Target, a phage integrase family site-specific recombinase from Phocaeicola plebeius: MYHLDPDHKERGFLTEDEIQALSAIKLDNPNFALARDLFLFGCWTGISFTDIKNLTTDNIVEMNGASWIVSKRQKTGVSFQIKLMDIPMQIIKRHEAFRTDKRLFNIGSLDMVNRRIKKIAKRCGIEKPISFHSGRHITLSYSLKTRDLQRLSA

Starting binder, a 91-residue minibinder: MSEEERLVRIMRKYLRYFKRQAKNAEDNEELLEWIQDMIGDIRKFLRELRRLRRAGSRRARRRLVRSRRARVLLKLMRMLDRRIQEYARQQ

In silico complex, binder last:
């Protein structure tokens, strides 16, 4: 008798209430607000941290009456196109004033972003372990009910 | 006073102010972290400027002083000052 892989950490789905709490929490520190918004941006778009960090204003393309992210994955070089729904677009607009170059977001390290996400989640009463990476994979329970088809090519 | 000297004077003034205010914010973890982050960012900026000065890089120093990075840092410093004043009124 074998139990070859007993313990994956449970991949959490964030409930609608948990996503709403993250969206609504008042964060006076801009670094915390950015971390929260990056987590949500990853949830809604499915884009990896590395690819989000590399996004610039040139990657926002208007077509068919909507705004799109058009880029290539750094890891594979494969192109991707993602329609910008309202929430990701609001996040982009909210951070325009803090750009120091053409990048959409002025992002430091993943470690710092993750540390702040964990603190914010704790303040929202979210006990499951979360990070930017897990948020990217958790998007589905809330977003599938409200989100039109977004697709990642990687 | 040169543009660089004026900027350094402003940043050193805010640095001293934020160091004092960190003591007053010890019971507010988010504000204290914001103050500590800002202190670090100001020090990093001044350290880079000093490095360029020692290297004799006048053009690079002028570029840094006039950069969007410098303008955004000043904006963030003013935002934090406003939040500190709001916090003090609530005490």

All structures and binding outcomes here are computed predictions, not measurements.

## Design 1: E33D

Binder E33, in helix 2, rests against target F32 and forms salt bridges with R115, R116 and K119. The predicted consequence of E33D for complex formation is a gain, and this becomes the best design so far.

D33 keeps F32 and R116, gives up R115 and K119, and adds a hydrogen bond to target N29. Nearby, binder E30 loses its contact with target L27. The shorter, less flexible acid may hold its charge in a better position, which would matter more than reaching many basic partners.

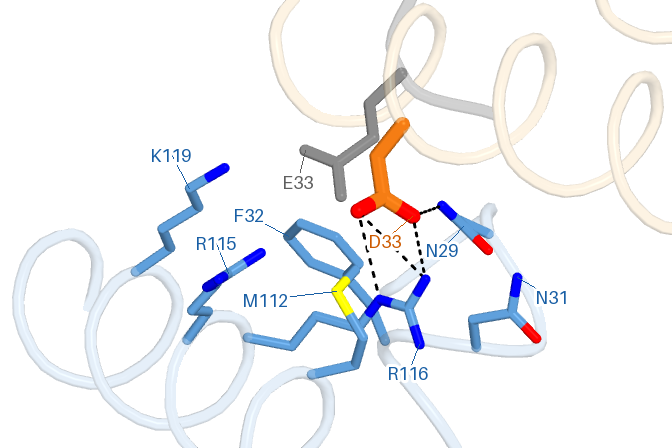
E33D among target N29, F32, R115, R116 and K119, with the old side chain gray, the new one orange and the target's residues blue. Each close-up shows one of several predicted models, with close polar atoms joined by dashes; a bond that most other predictions lack is treated as absent in the text.

## Design 2: D37E+M79L

Binder D37, in helix 2, hydrogen-bonds to target N31 and pairs with R116, while binder M79, in helix 4, lies against target F98. D37E+M79L is likely a setback for binding.

E37 retains the salt bridge but not the hydrogen bond, and L79 makes no consistent contact with the target. Leucine may lack the reach of methionine, though the paired replacements cannot be judged separately.

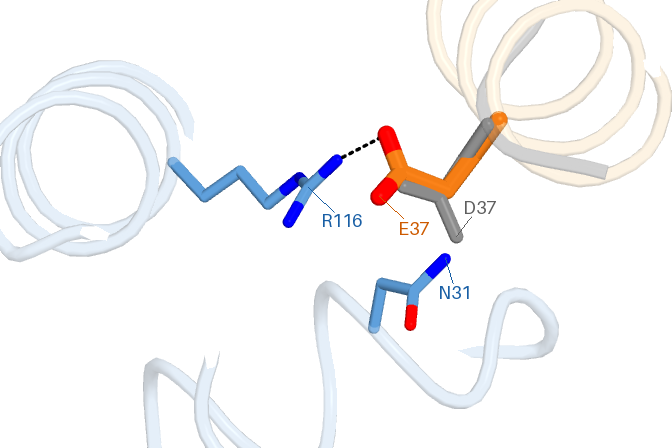
D37E beside target N31 and R116.

## Design 3: E30D+R69P

Binder E30, in helix 2, hydrogen-bonds to the backbone of target D28 and N29, packs against N29 and F32, and forms a salt bridge with R123. Its own backbone also bonds to N29. Binder R69, in helix 4, touches target T100. The predicted binding verdict on E30D+R69P is much worse than the best design so far.

D30 keeps F32, R123 and the bond from its own backbone, but no longer bonds to the target's backbone. P69 still touches T100. Aspartate may be too short to reach the target loop, and proline may also strain helix 4.

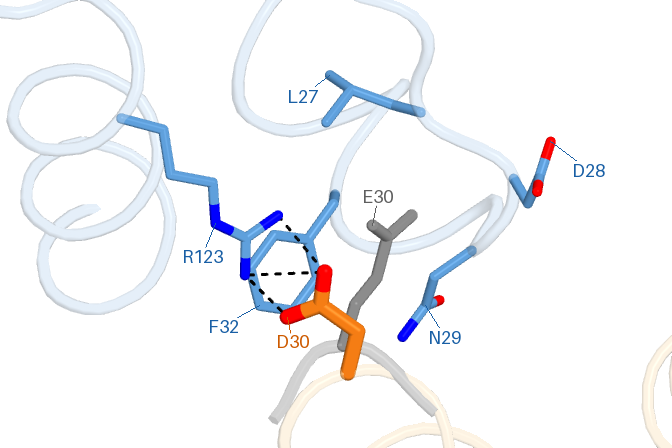
E30D with target D28, N29, F32 and R123.

## Design 4: E29M+E30W

Binder E29, in helix 2, lies against target K119 and forms a salt bridge with it. Its neighbor E30 links the target's D28–N29 backbone to R123. The E29M+E30W variant is predicted to associate far less readily than the best design so far.

No reliable bound arrangement emerges, so there are no new contacts to read. Removing both negative charges opposite a basic surface, and putting a bulky ring into a polar site, are plausible causes.

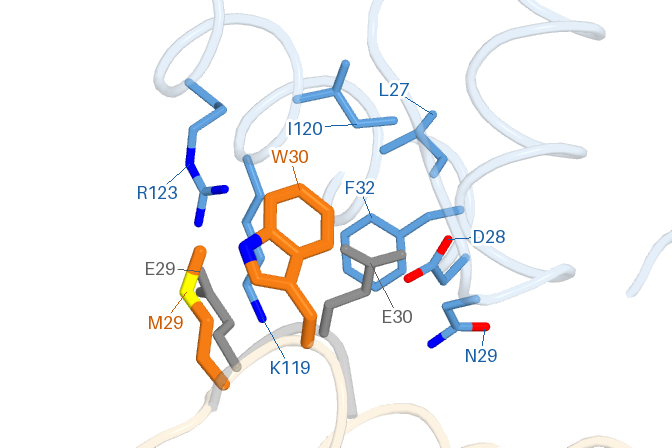
E29M+E30W near target D28, N29, F32, K119 and R123.

## Design 5: R6E

Binder R6, in helix 1, has no lasting contact with the target. In silico, the R6E variant's affinity is on par with the best design so far, and the replacement is not kept.

E6 also stays clear of the target. This position seems too remote for a charge reversal to matter.

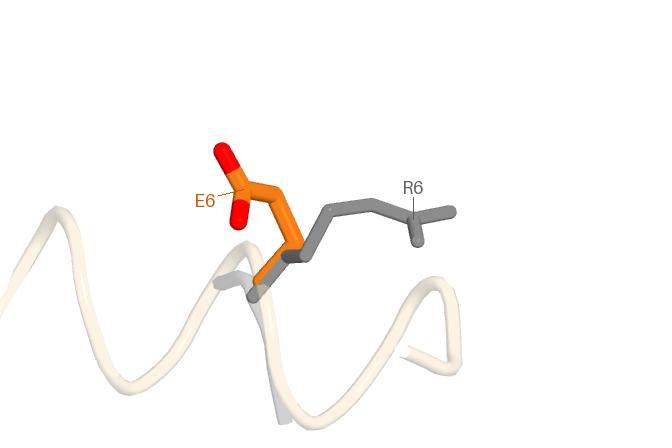
R6E, with no target residue close enough to draw.

## Design 6: M79V

Binder M79 extends from helix 4 to the ring of target F98. The modelled effect of M79V on complex formation is a large loss.

V79 fails to hold that contact, as leucine did. With no other change present, this suggests that the long, flexible methionine is needed to span the gap. Valine's weaker preference for helices may add to the cost.

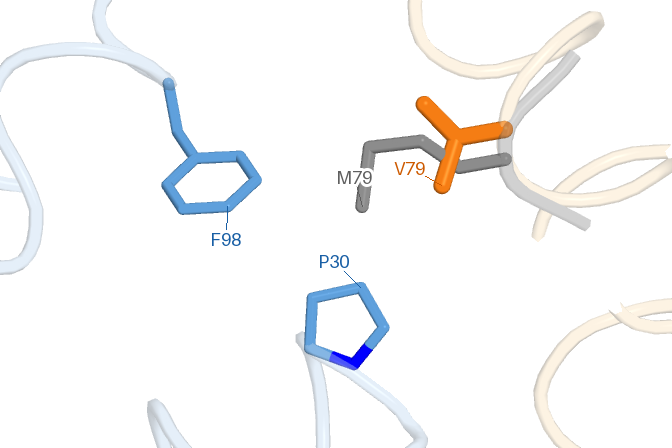
M79V near target P30 and F98.

## Design 7: D81A

Binder D81 is in helix 4 but does not engage the target. D81A is likely a wash for binding, and the best design so far is unchanged.

A81 makes no regular contact either, so the acid here appears dispensable.

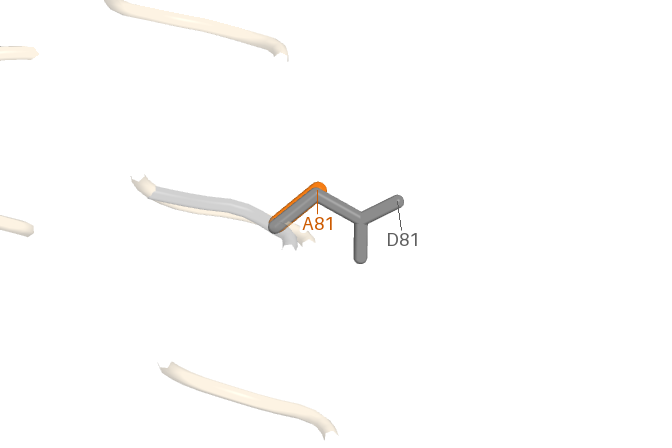
D81A, with no target residue within drawing range.

## Design 8: E30L

Binder E30 uses its carboxylate to bind the target's D28–N29 backbone and R123. With E30L alone, the computed verdict is that binding worsens sharply.

The binder cannot be placed on the target with confidence. Leucine is similar in bulk, but its side chain offers neither hydrogen bonds nor charge, so the polar end of glutamate is probably what this site needs.

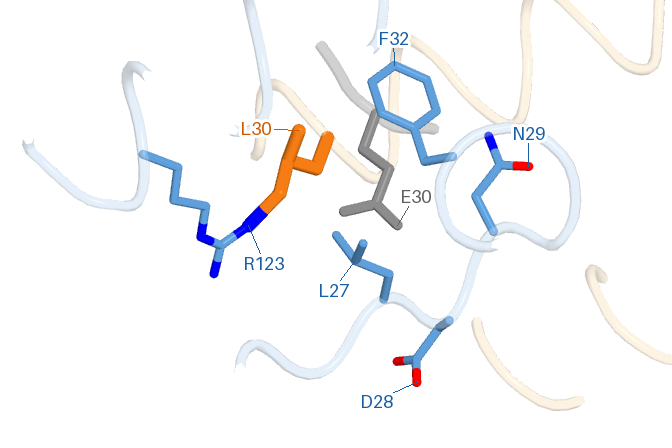
E30L alongside target D28, N29, F32 and R123.

## Design 9: R69L+R83Y

Both positions are in binder helix 4. R69 touches target T100, and R83 lies against target D28 and forms a salt bridge with it. The R69L+R83Y variant is expected to associate much less readily than the best design so far.

L69 still meets T100. Y83 stays against D28 but exchanges the salt bridge for a hydrogen bond, and binder M79 picks up target P30. A neutral hydroxyl may be a poor substitute for the charge pair, although a cost from R69L cannot be excluded.

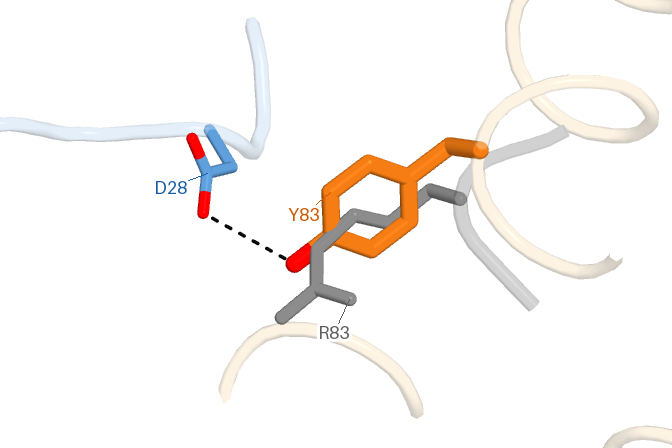
R83Y next to target D28.

## Design 10: W34N

Binder W34, in helix 2, lays its indole across target D28, N29 and P30. In silico, the W34N variant's affinity falls far below that of the best design so far.

The predicted complex is too uncertain to assign contacts. Small, polar asparagine presumably cannot replace the broad surface that covers this stretch of the target.

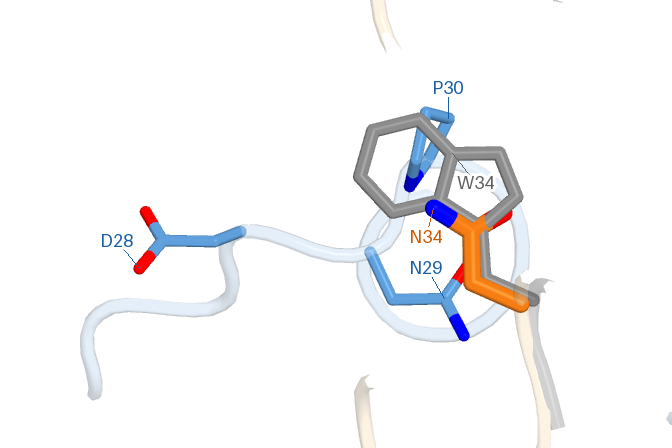
W34N opposite target D28, N29 and P30.

## Design 11: W34H

This replacement puts a smaller aromatic ring in place of binder W34, which covers target D28 through P30. For complex formation, W34H is predicted to bring a large loss.

Again no dependable binding mode appears. Aromatic character alone seems insufficient when the ring is as small and polar as histidine's.

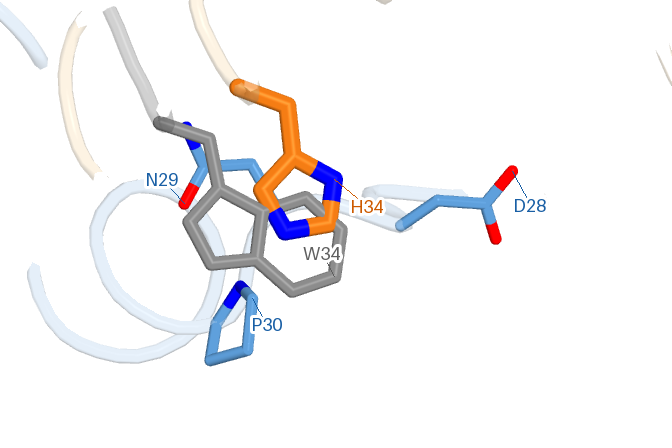
W34H facing target D28, N29 and P30.

## Design 12: A25V+D33E

Binder A25, in helix 1, has no persistent target contact. Binder D33 bonds to target N29, touches F32 and pairs with R116, and D33E restores the starting residue. A25V+D33E is likely a step backward in binding.

V25 remains out of contact. E33 regains R115 and K119 but loses the N29 hydrogen bond. Binder E29 also stops packing against target K119, and binder E30 against target F32. This agrees with the preference for aspartate in design 1, though A25V may contribute.

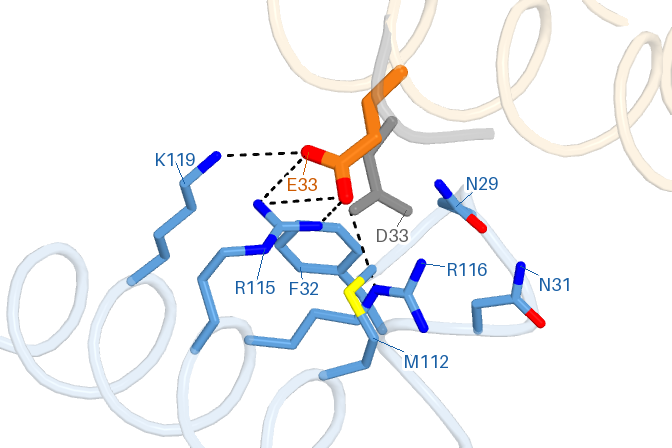
D33E among target N29, F32, R115, R116 and K119.

## Design 13: E30A

Binder E30 contacts target D28, N29, F32 and R123, and E30A trims its side chain to a methyl group. The verdict on modelled binding is a severe decline.

Only the bond from the binder's backbone to target N29 survives at this position. Alanine is unlikely to clash and suits a helix, so the loss probably reflects the missing glutamate interactions themselves.

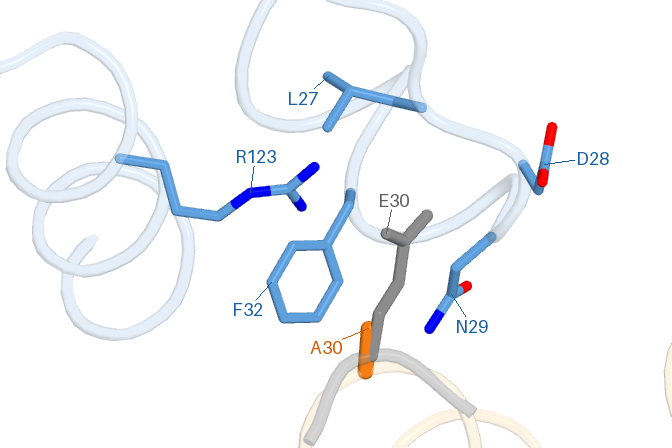
E30A near target D28, N29, F32 and R123.

## Design 14: W34Y

Tyrosine takes the place of binder W34, the ring over target D28, N29 and P30. The W34Y variant is computed to associate far less readily than the best design so far.

Y34 touches the same target residues, while binder E30 loses its packing against target F32. These contacts do little to explain so large a drop. Together with the asparagine and histidine results, it suggests that the full size and shape of the indole matter.

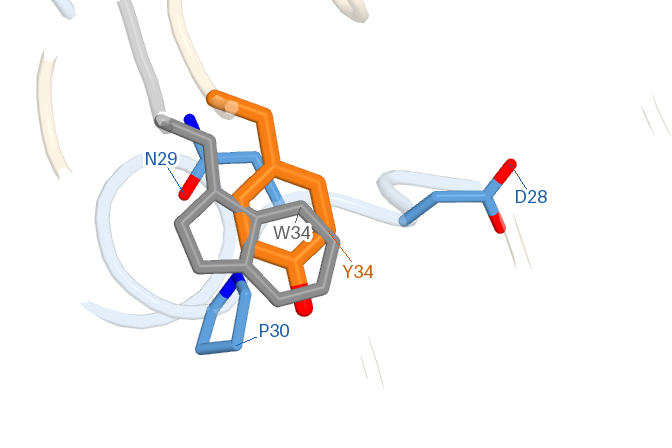
W34Y against target D28, N29 and P30.

## Design 15: E30K+K75M

Binder E30 pairs with target R123 and bonds to the D28–N29 backbone. Binder K75, in helix 4, only grazes target A97. In silico, the E30K+K75M variant's affinity declines steeply relative to the best design so far.

K30 puts a positive charge against R123 and loses the hydrogen bonds. Binder E29 lets go of target K119, and binder D33 loses its bond to target N29. Meanwhile M75 packs against target F98, and binder L76 and M79 gain target P30. Repulsion and a disrupted polar network probably outweigh the added hydrophobic contact. The effect of K75M alone is unknown.

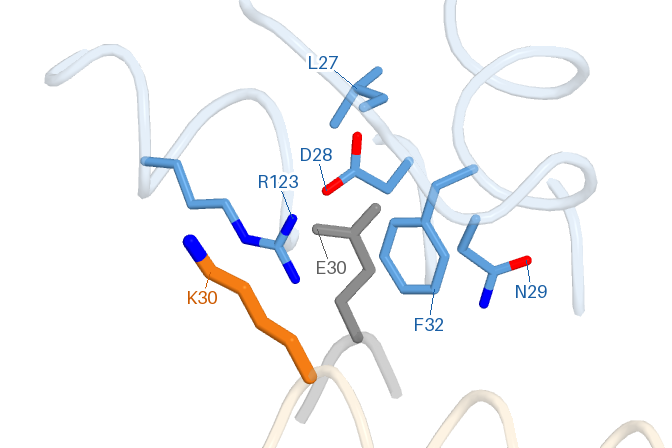
E30K with target D28, N29, F32 and R123.

## Design 16: R68Q

Binder R68, in helix 4, hydrogen-bonds to the backbone of target E96 and R99 and lies along R99 and T100. R68Q makes no real difference to predicted complex formation and is not carried forward.

Q68 retains only the T100 contact. The arginine's hydrogen bonds apparently add little, perhaps because water satisfies those backbone groups about as well.

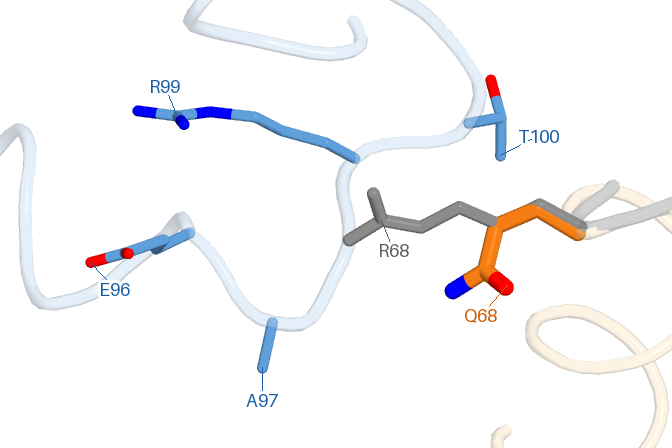
R68Q near target E96, R99 and T100.

## Design 17: E29D+D37K

In helix 2, binder E29 packs against and pairs with target K119, while binder D37 bonds to target N31 and pairs with R116. E29D+D37K is likely an improvement in binding, and it becomes the best design so far, with D33 retained.

D29 keeps the K119 salt bridge without the packing, and K37 only brushes N31 and R116. The contacts do not explain the gain, and neither replacement can be credited alone. The result does suggest that an acid at 37 is optional, possibly because binder D33 already pairs with target R116.

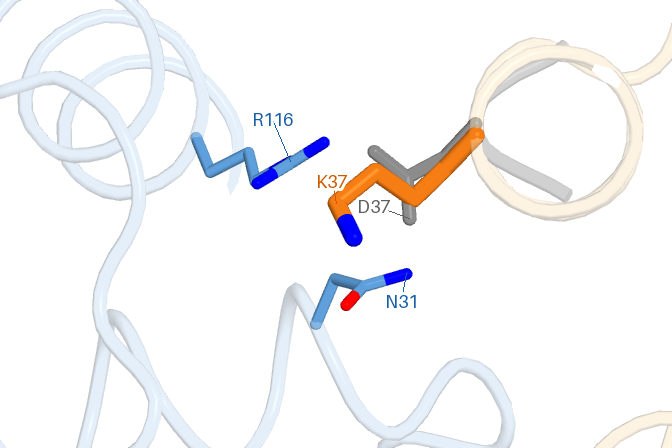
D37K beside target N31 and R116.

## Design 18: V72T+L76G

In helix 4, binder V72 sits against target F98 and T100, and binder L76 against F98. The predicted verdict on V72T+L76G is weaker binding than the best design so far.

T72 keeps both contacts and adds a hydrogen bond to the backbone of target R99. G76 no longer holds F98, and binder R83 stops packing against target D28. Glycine removes hydrophobic surface and tends to loosen helices, which may outweigh the new bond, though the two replacements are not separated.

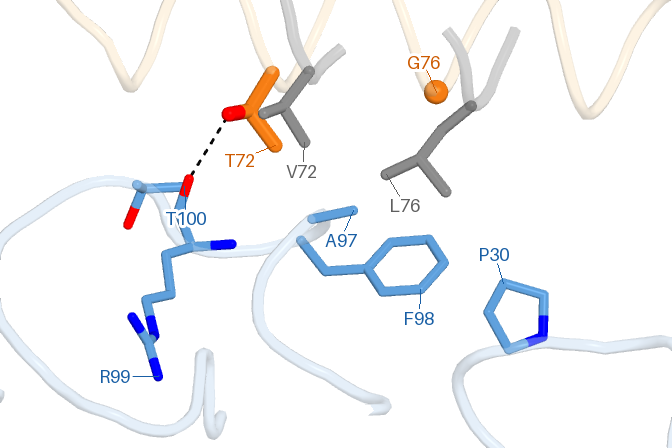
V72T+L76G near target P30, F98, R99 and T100.

## The best design overall

Design 17 carries E29D+E33D+D37K. Its interface is modelled with confidence, and it is predicted to bind far better than the starting binder.

Final sequence: MSEEERLVRIMRKYLRYFKRQAKNAEDNDELLDWIQKMIGDIRKFLRELRRLRRAGSRRARRRLVRSRRARVLLKLMRMLDRRIQEYARQQ

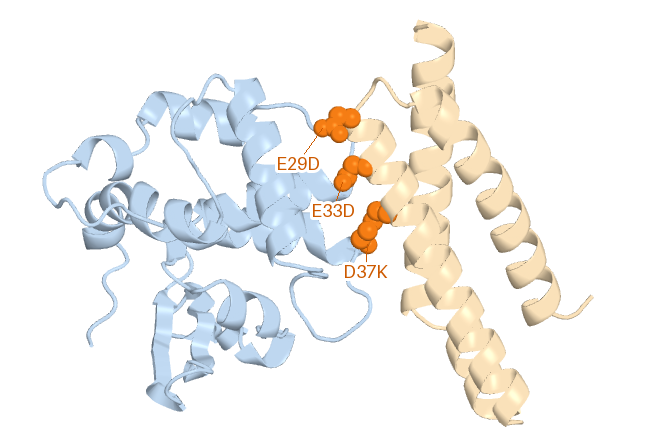
The whole final complex, with the target pale blue, the binder pale orange and the side chains that differ from the start as orange spheres.

## What this target wants

The predictions favor an acidic helix 2 facing the target's R116, K119 and R123. Binder position 30 needs glutamate, whose length and charge let it bind both the target's D28–N29 backbone and R123. Binder position 33 does better with aspartate, which engages target N29, F32 and R116. Binder position 34 needs tryptophan over target D28 through P30, and even tyrosine falls well short. Aspartate at binder position 29, paired with target K119, and lysine at 37 are favored as a combination.

On helix 4, the predictions favor hydrophobic side chains around target F98: V72, L76 and, with the clearest evidence, the long M79. Binder R83 opposite target D28 and R69 against target T100 are worth keeping, although both were changed only alongside other replacements. Binder positions 6, 68 and 81 tolerate the replacements tried.

The changes to avoid are a shorter, nonpolar or positive side chain at binder position 30, anything smaller than tryptophan at 34, and shorter side chains facing target F98. Proline or glycine in helix 4 also appears only in designs with weaker predicted binding.